Q: How does an antibody grip a surface crowded with acidic side chains, yet dotted with basic and nonpolar ones? That is the problem at this site on a CBS-domain-containing protein from Methanopyrus kandleri.

The target is: MPERLYVRDYMVVGVAQVRMTDTVRDAVREMARAGVHGLAVVGLDGELVGVLEEEHIMDLVVERRGDWADILETPVEKVMNPEPAIV

The starting antibody Fv, with heavy and light variable domains, is: VH: QVQLQESGGGLVNLGGSMTLSCVASGFIFSISEMSWVRQTPEKTLELVAAITGHGSSTYYPDTLKGRVTISRDNAKKTLYLQMSSLNFEDTALYYCARDVFIFRALAYWGQGTTVTVSS VL: DIELTQSPPSLPVSLGDQVSISCRSSQSLLTFYGRNYLHWYLQKPGQSPKLVIYKVSNRFSGVPDRFSGSGSGTDFTLKISRVAAEDLGLYFCSQNRRDPVTFGSGTKLEIK

The predicted pose of the binder on its target:
């Protein structure tokens, strides 16, 4: 199995993205800016490392009982689906 | 297929330190959230630590914070657990386990490595 | 932490019996979109835990259809319709809804 997948290998031009080290705050801003409900998540070399969907954020909101300071500062990597191309 | 092989257990003195290792193969290690789970002699299972695929988030139970550290070397496909200030309650079989996101579960476990704390 | 209470702690059976194991959670395991992150493991003697059922009712790969799971929120059940010798061992429920992952106290399925 390949160790790493790159975003350009699987993307159509213009797909919204965030870095895995960005926060949920950054992700929500990008979803709003681009008018989308999901983001490609990229690593340090631009490789695809996961997909973050609104569903994942809403599950976090329930888990943290609406503690928005905690929710918004959570790293994208903690919340994302890291296995988007493996199933 | 998925293989997880723990090592580094053994007999350790009260108050001592040790490091456990887990070598992984058969899956993309660098994207997988990994955990250490221990089983006491009474067969109770307890999470010891968890770490995201690239290490941006770690988790430790409050009772273990300050004396355990989880880390990973994705180039070597190896997970580590450092423990210090060991006490008798740390005597257990320590498992390396892989979380699989679509299951939201620790789906694959190694065979475990035994830590025995003695005086 | 979310506590998981299993009952019974020991379940003596004859081969071919139908059995049920209960798991109760101290907090709801229901997610925003209606999923429950409650799982069942079997640990056979001398082995590591093996996933049997994930997300309440989904059988893991290779698990026979005599295993079924049910429940929602706080109350969950594992059923085995015709117990076989390979089903004997220690059963744990587990939740991965909230950190930390926690495990039930275990139910030992053993020959009567």
């Amino acid at each position: 199995m390949p160790e790493r997948l790159y975003v350009r290998d699987y993307m159509v031009v213009g797909v919204a993205q965030v870095r895995m080290t960005d926060t949920v705050r950054d992700a929500v801003r990008e979803m709003a800016r681009a008018g989308v409900h999901g983001l490609a998540v990229v690593g340090l070399d631009g490789e695809l490392v996961g997909v973050l969907e609104e569903e994942h954020i809403m599950d976090l909101v329930v888990e943290r009982r609406g503690d928005w300071a905690d929710i918004l500062e959570t790293p994208v990597e903690k919340v994302m689906n890291p296995e988007p191309a493996i199933v | 297929q998925v293989q997880l092989q723990e090592s580094g257990g053994g007999l350790v003195n009260l108050g001592g330190s040790m490091t456990l290792s887990c070598v992984a193969s058969g899956f993309i290690f660098s994207i997988s959230e990994m955990s250490w789970v221990r089983q006491t002699p009474e067969k109770t299972l307890e999470l010891v630590a968890a770490i995201t695929g690239h290490g941006s988030s770690t988790y430790y139970p409050d009772t273990l914070k300050g004396r355990v550290t989880i880390s990973r070397d994705n180039a070597k496909k190896t997970l580590y657990l450092q423990m210090s200030s060991l006490n008798f309650e740390d005597t257990a079989l320590y498992y390396c386990a892989r979380d699989v996101f679509i299951f939201r579960a620790l789906a694959y476990w190694g065979q475990g490595t035994t830590v025995t704390v003695s005086s | 932490d979310i506590e998981l209470t299993q009952s019974p702690p020991s379940l003596p059976v004859s081969l071919g019996d139908q059995v049920s194991i209960s798991c109760r959670s101290s907090q709801s395991l229901l997610t925003f979109y209606g999923r429950n992150y409650l799982h069942w493991y079997l640990q056979k003697p001398g082995q590591s835990p093996k996933l049997v059922i994930y997300k309440v009712s989904n059988r893991f790969s290779g698990v026979p259809d005599r295993f079924s799971g049910s429940g929602s929120g706080t109350d969950f059940t594992l059923k085995i319709s015709r117990v076989a010798a390979e089903d004997l061992g220690l059963y744990f429920c587990s939740q991965n809804r909230r950190d930390p992952v926690t495990f039930g106290s275990g139910t030992k399925l053993e020959i009567k």

A: It needs to match charges locally while covering the nonpolar patches. All structures and outcomes here are computed from models of the interface, not measured. Numbering is sequential along each chain and follows no antibody scheme.

Q: What does heavy V100H do in CDR-H3?

A: Predicted affinity decreases. The valine only grazes target E83, and with histidine the antibody cannot be placed reliably, so the contacts leave the loss unexplained.

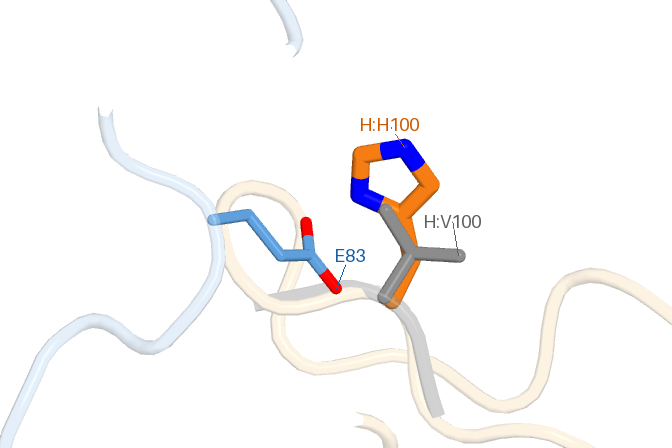
Heavy V100H is laid onto the earlier pose near target E83, with the old side chain gray, the new one orange and the target blue. Each close-up shows one of several predicted models, with close polar atoms joined by dashes; the description keeps to bonds found in a majority of the models.

Q: And heavy F27L/V100L?

A: The pair is computed to be unfavorable, with an uncertain pose. Heavy F27 in CDR-H1 has no lasting target contact, and heavy V100 has very little. They may support loop shape, but their effects cannot be separated here.

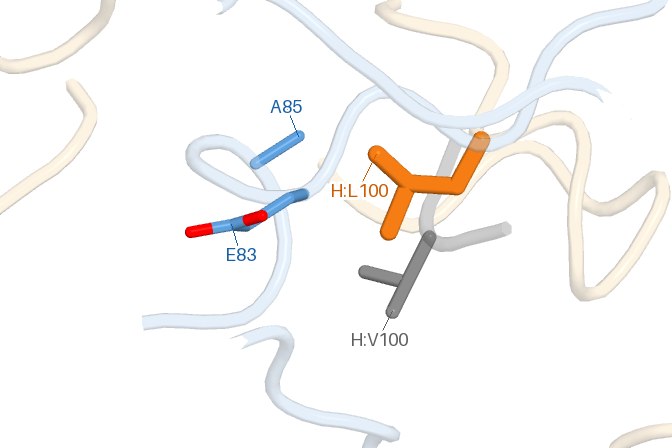
Heavy V100L is shown with target E83 and A85.

Q: What about heavy I28T in CDR-H1?

A: Predicted affinity is about the same. Threonine gives up isoleucine's packing against target E3, and the salt bridge from heavy R104 to target D59 also disappears, suggesting that neither is essential. The starting sequence remains the best design so far.

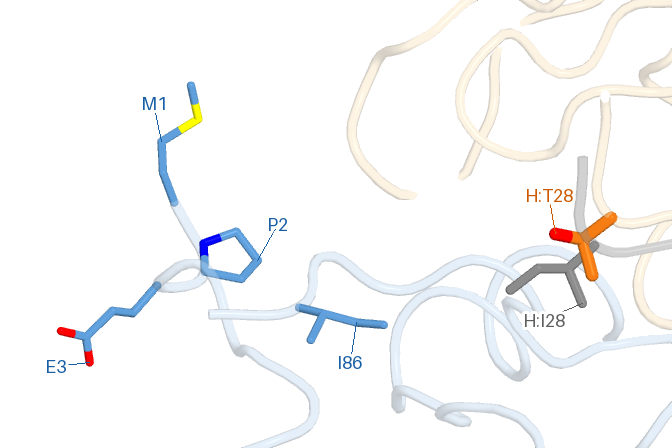
Heavy I28T appears beside target M1, P2, E3 and I86.

Q: How does heavy F101H fare?

A: It lowers predicted affinity. This CDR-H3 phenylalanine lies against target H56, M80, N81 and P82. Histidine yields no dependable pose; its smaller, more polar ring may cover that patch poorly.

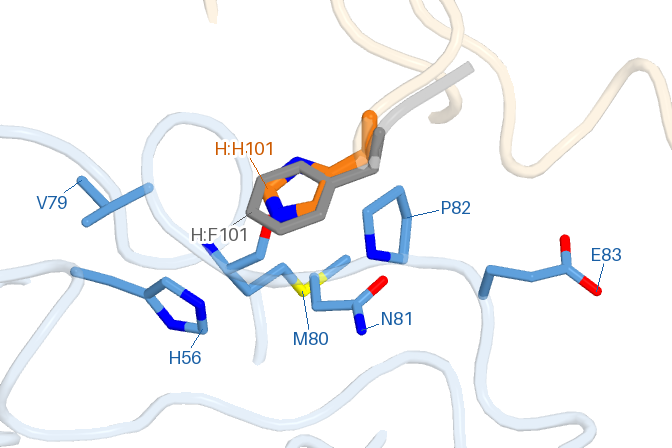
Heavy F101H is shown among target H56, M80, N81 and P82.

Q: Suppose the change is heavy E33Q/light F32I?

A: That is computed to be unfavorable. Heavy E33 in CDR-H1 forms a salt bridge with target K78. Light F32 in CDR-L1 rests against target M58 and V62, with a backbone hydrogen bond to target D59. The new pose is unresolved, and losing either the charge or the ring could be responsible.

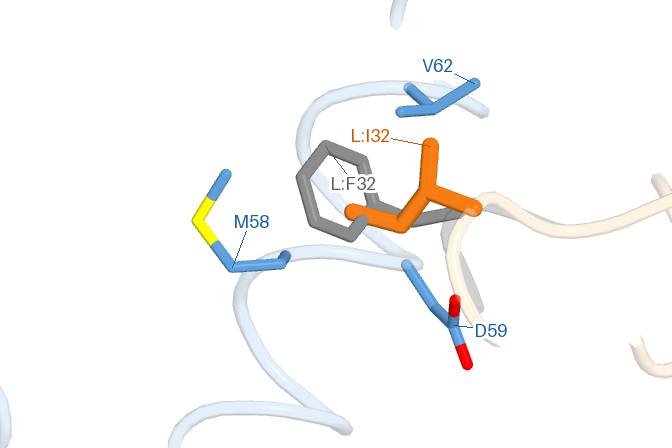
Light F32I is drawn with target M58, D59 and V62.

Q: What happens with light R98Y in CDR-L3?

A: Predicted affinity holds roughly level, so the change is not kept. Tyrosine still touches target E63 and removes a positive charge near target R65, but loses arginine's hydrogen bond to the E63 backbone. Light R97 also leaves target E63, and heavy R104 loses its salt bridge. Less repulsion may offset these losses.

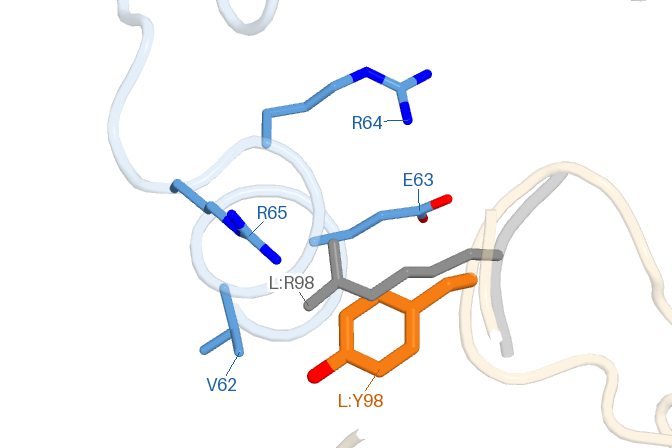
Light R98Y appears alongside target V62, E63, R64 and R65.

Q: What does heavy F101L give?

A: A decrease in predicted affinity, with no trustworthy pose. Leucine is nonpolar too, so hydrophobicity alone seems insufficient for the patch around target M80 and P82.

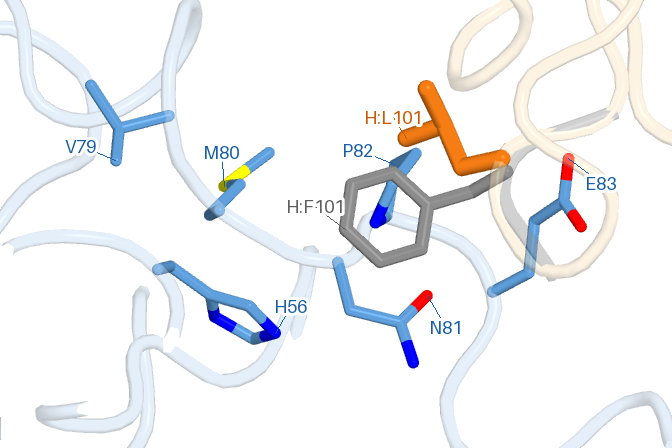
Heavy F101L is overlaid on the earlier pose near target H56, M80, N81 and P82.

Q: And heavy F101I/light Y33G?

A: Together they are computed to be unfavorable. They remove both the phenylalanine ring and the CDR-L1 tyrosine that leans on target E55. Glycine might also loosen its loop, but the pose is uncertain and neither change is isolated.

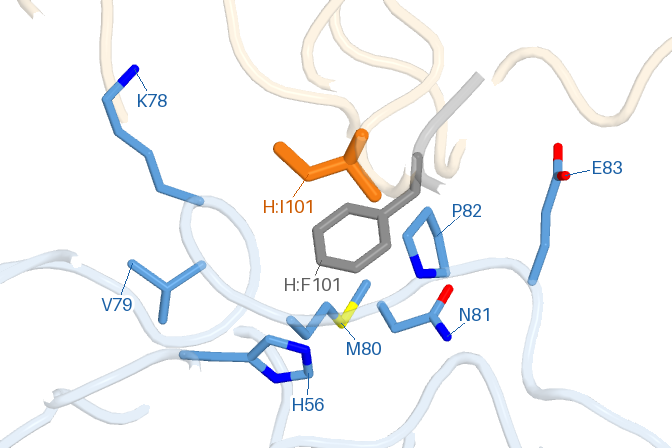
Heavy F101I is shown with target H56 and K78 through E83.

Q: What of heavy I28W/F101N?

A: Predicted affinity falls, and no clear pose emerges. Tryptophan adds bulk where isoleucine meets target E3, while asparagine replaces the phenylalanine with a small polar group. Either could hurt, although every design lacking that phenylalanine fares worse. The starting sequence still stands.

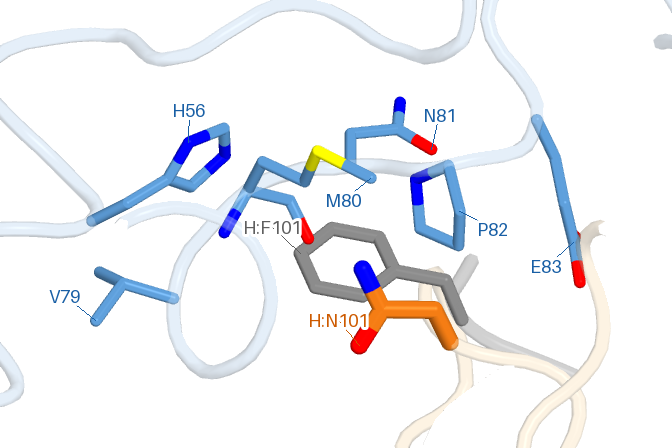
Heavy F101N is laid onto the earlier pose beside target H56, M80, N81 and P82.

Q: How about light Q27E in CDR-L1?

A: Predicted affinity increases. Glutamine only brushes target R65, whereas the similarly sized glutamate forms a salt bridge with it, which probably explains the gain. This becomes the best design so far.

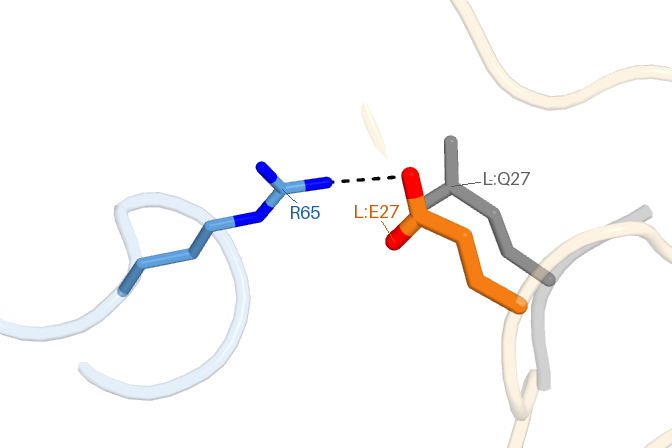
Light Q27E is drawn next to target R65.

Q: On that background, what does heavy S56T do?

A: It leaves predicted affinity essentially unchanged and is not kept. In CDR-H2, either residue packs against target E77 and makes backbone and side-chain hydrogen bonds with it. The hydroxyl is preserved, and the added methyl seems to contribute little.

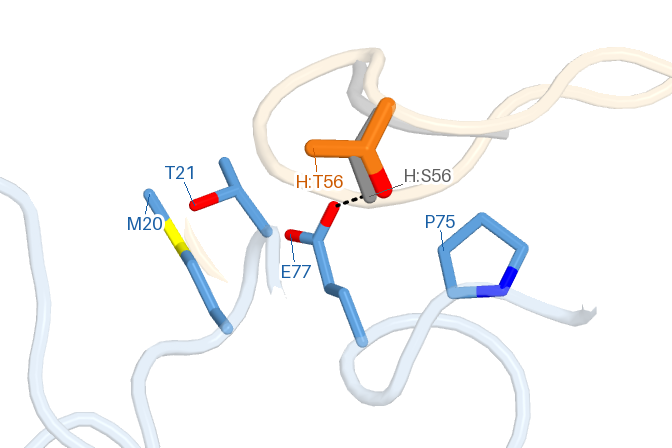
Heavy S56T appears with target M20, T21, P75 and E77.

Q: And heavy S56T/light Y33K?

A: This is computed to be favorable, and both changes join the best design so far. Heavy T56 keeps the same contacts with target E77. Light Y33 lies against target E55 and M58 in this background; lysine leaves M58 but stays against E55 and adds a salt bridge to it. Packing against target D59 also passes from light T31 to light F32. Since heavy S56T alone is neutral, the lysine probably supplies the gain by complementing an acidic helix.

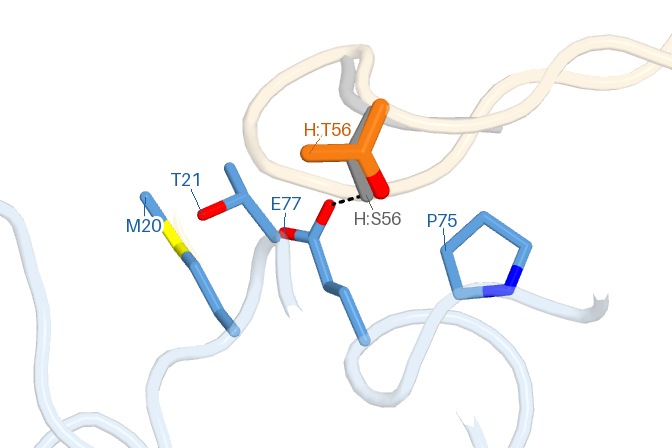
Heavy S56T, from the paired change, is shown near target M20, T21, P75 and E77.

Q: What does heavy H54Y do in CDR-H2?

A: Predicted affinity scarcely moves, so histidine stays. Both rings cover target M20, V49 and E77 and keep a backbone hydrogen bond to E77. Histidine's side-chain hydrogen bond is lost, but heavy G53 gains a backbone bond to the same glutamate, perhaps compensating.

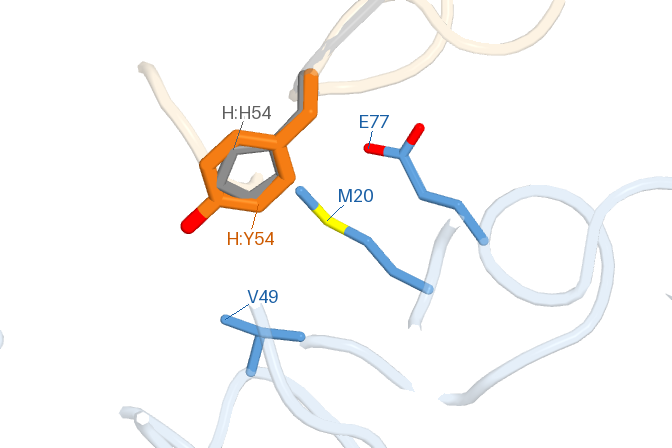
Heavy H54Y is drawn with target M20, V49 and E77.

Q: And heavy T52I, in the same loop?

A: Predicted affinity decreases sharply. Isoleucine still touches target E77 and K78 but has no hydroxyl to hydrogen-bond with E77. Heavy T56 also loses its packing and backbone bond there, and the salt bridge from heavy E33 to target K78 breaks. The small polar threonine appears to organize this network, and it is retained.

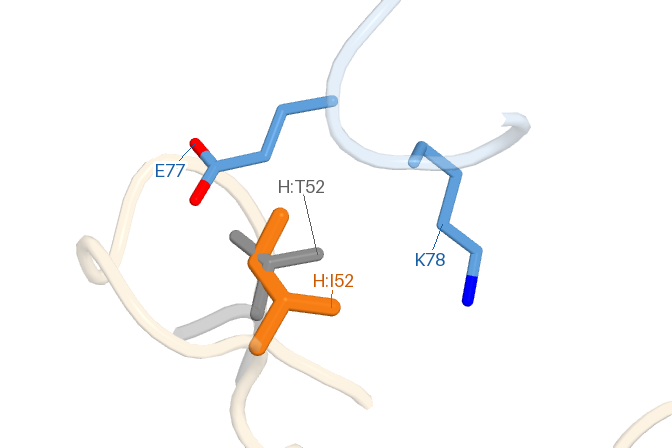
Heavy T52I appears beside target E77 and K78.

Q: What comes of heavy E33D?

A: It is computed to be strongly unfavorable, so glutamate stays. The salt bridge to target K78 vanishes, leaving aspartate without a stable target contact. The charge is the same, but a side chain one carbon shorter apparently cannot reach.

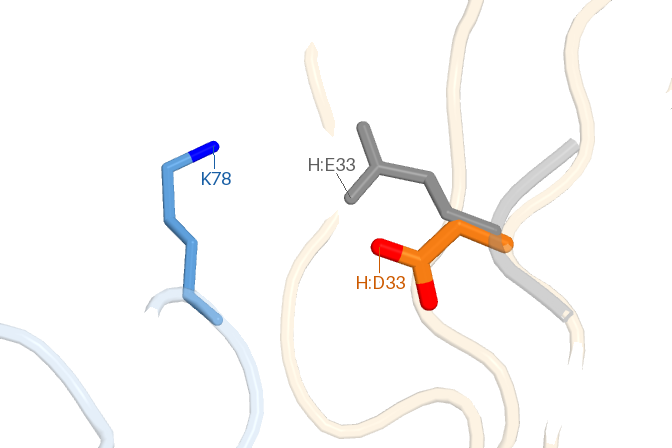
Heavy E33D is shown with target K78.

Q: And light D99E in CDR-L3?

A: Predicted affinity rises, and the change is kept. Both residues form a salt bridge with target K78 and a backbone hydrogen bond to target E63, whose like charge remains close. Elsewhere, light R97 stops touching target V62. These contacts do not explain the gain, though the extra length might ease the geometry.

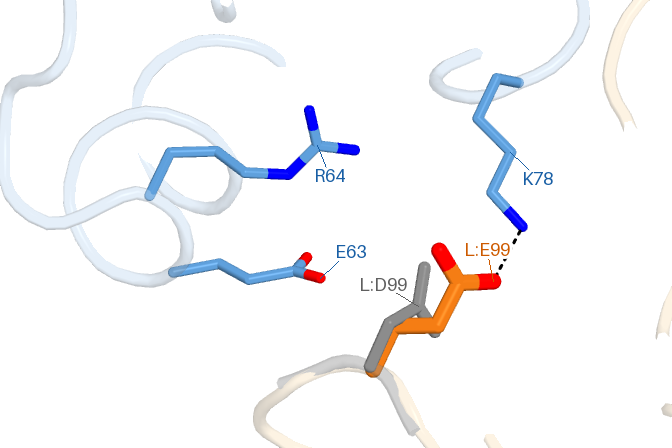
Light D99E is drawn among target E63, R64 and K78.

Q: Which design is best overall?

A: The one combining heavy S56T with light Q27E/Y33K/D99E. Its predicted affinity is far above that of the start, although its modelled interface is only moderately confident. In this model, light K33 touches target E55 without the salt bridge, so that bond is tentative.

Its sequence is: VH: QVQLQESGGGLVNLGGSMTLSCVASGFIFSISEMSWVRQTPEKTLELVAAITGHGTSTYYPDTLKGRVTISRDNAKKTLYLQMSSLNFEDTALYYCARDVFIFRALAYWGQGTTVTVSS VL: DIELTQSPPSLPVSLGDQVSISCRSSESLLTFKGRNYLHWYLQKPGQSPKLVIYKVSNRFSGVPDRFSGSGSGTDFTLKISRVAAEDLGLYFCSQNRREPVTFGSGTKLEIK

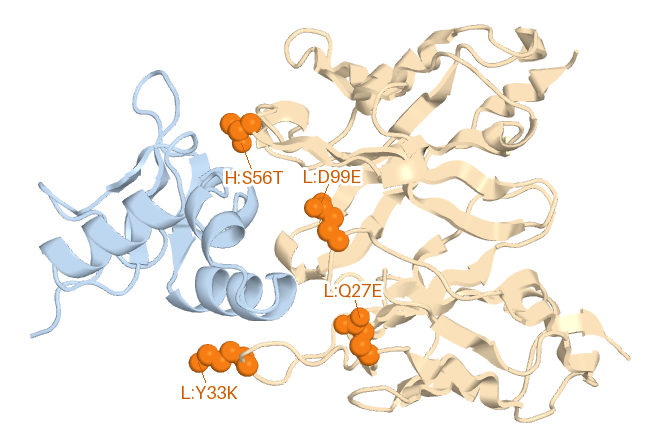
The whole final complex shows the target in pale blue and the binder in pale orange, with side chains that differ from the start as orange spheres.

Q: So what does this target want from a binder?

A: The predictions favor acidic side chains long enough to reach its basic residues: heavy E33 and light E99 for target K78, and light E27 for target R65. Near target E55 they favor positive charge, supplied by light K33 alongside light R35.

Around target E77, they favor a small hydrogen-bonding residue at heavy 52, while accepting histidine or tyrosine at heavy 54 and serine or threonine at heavy 56. For target H56, M80, N81 and P82, they prefer phenylalanine at heavy 101.

They argue against replacing that phenylalanine or putting histidine at heavy 100, and most strongly against shortening heavy E33 or trading the hydroxyl of heavy T52 for nonpolar bulk.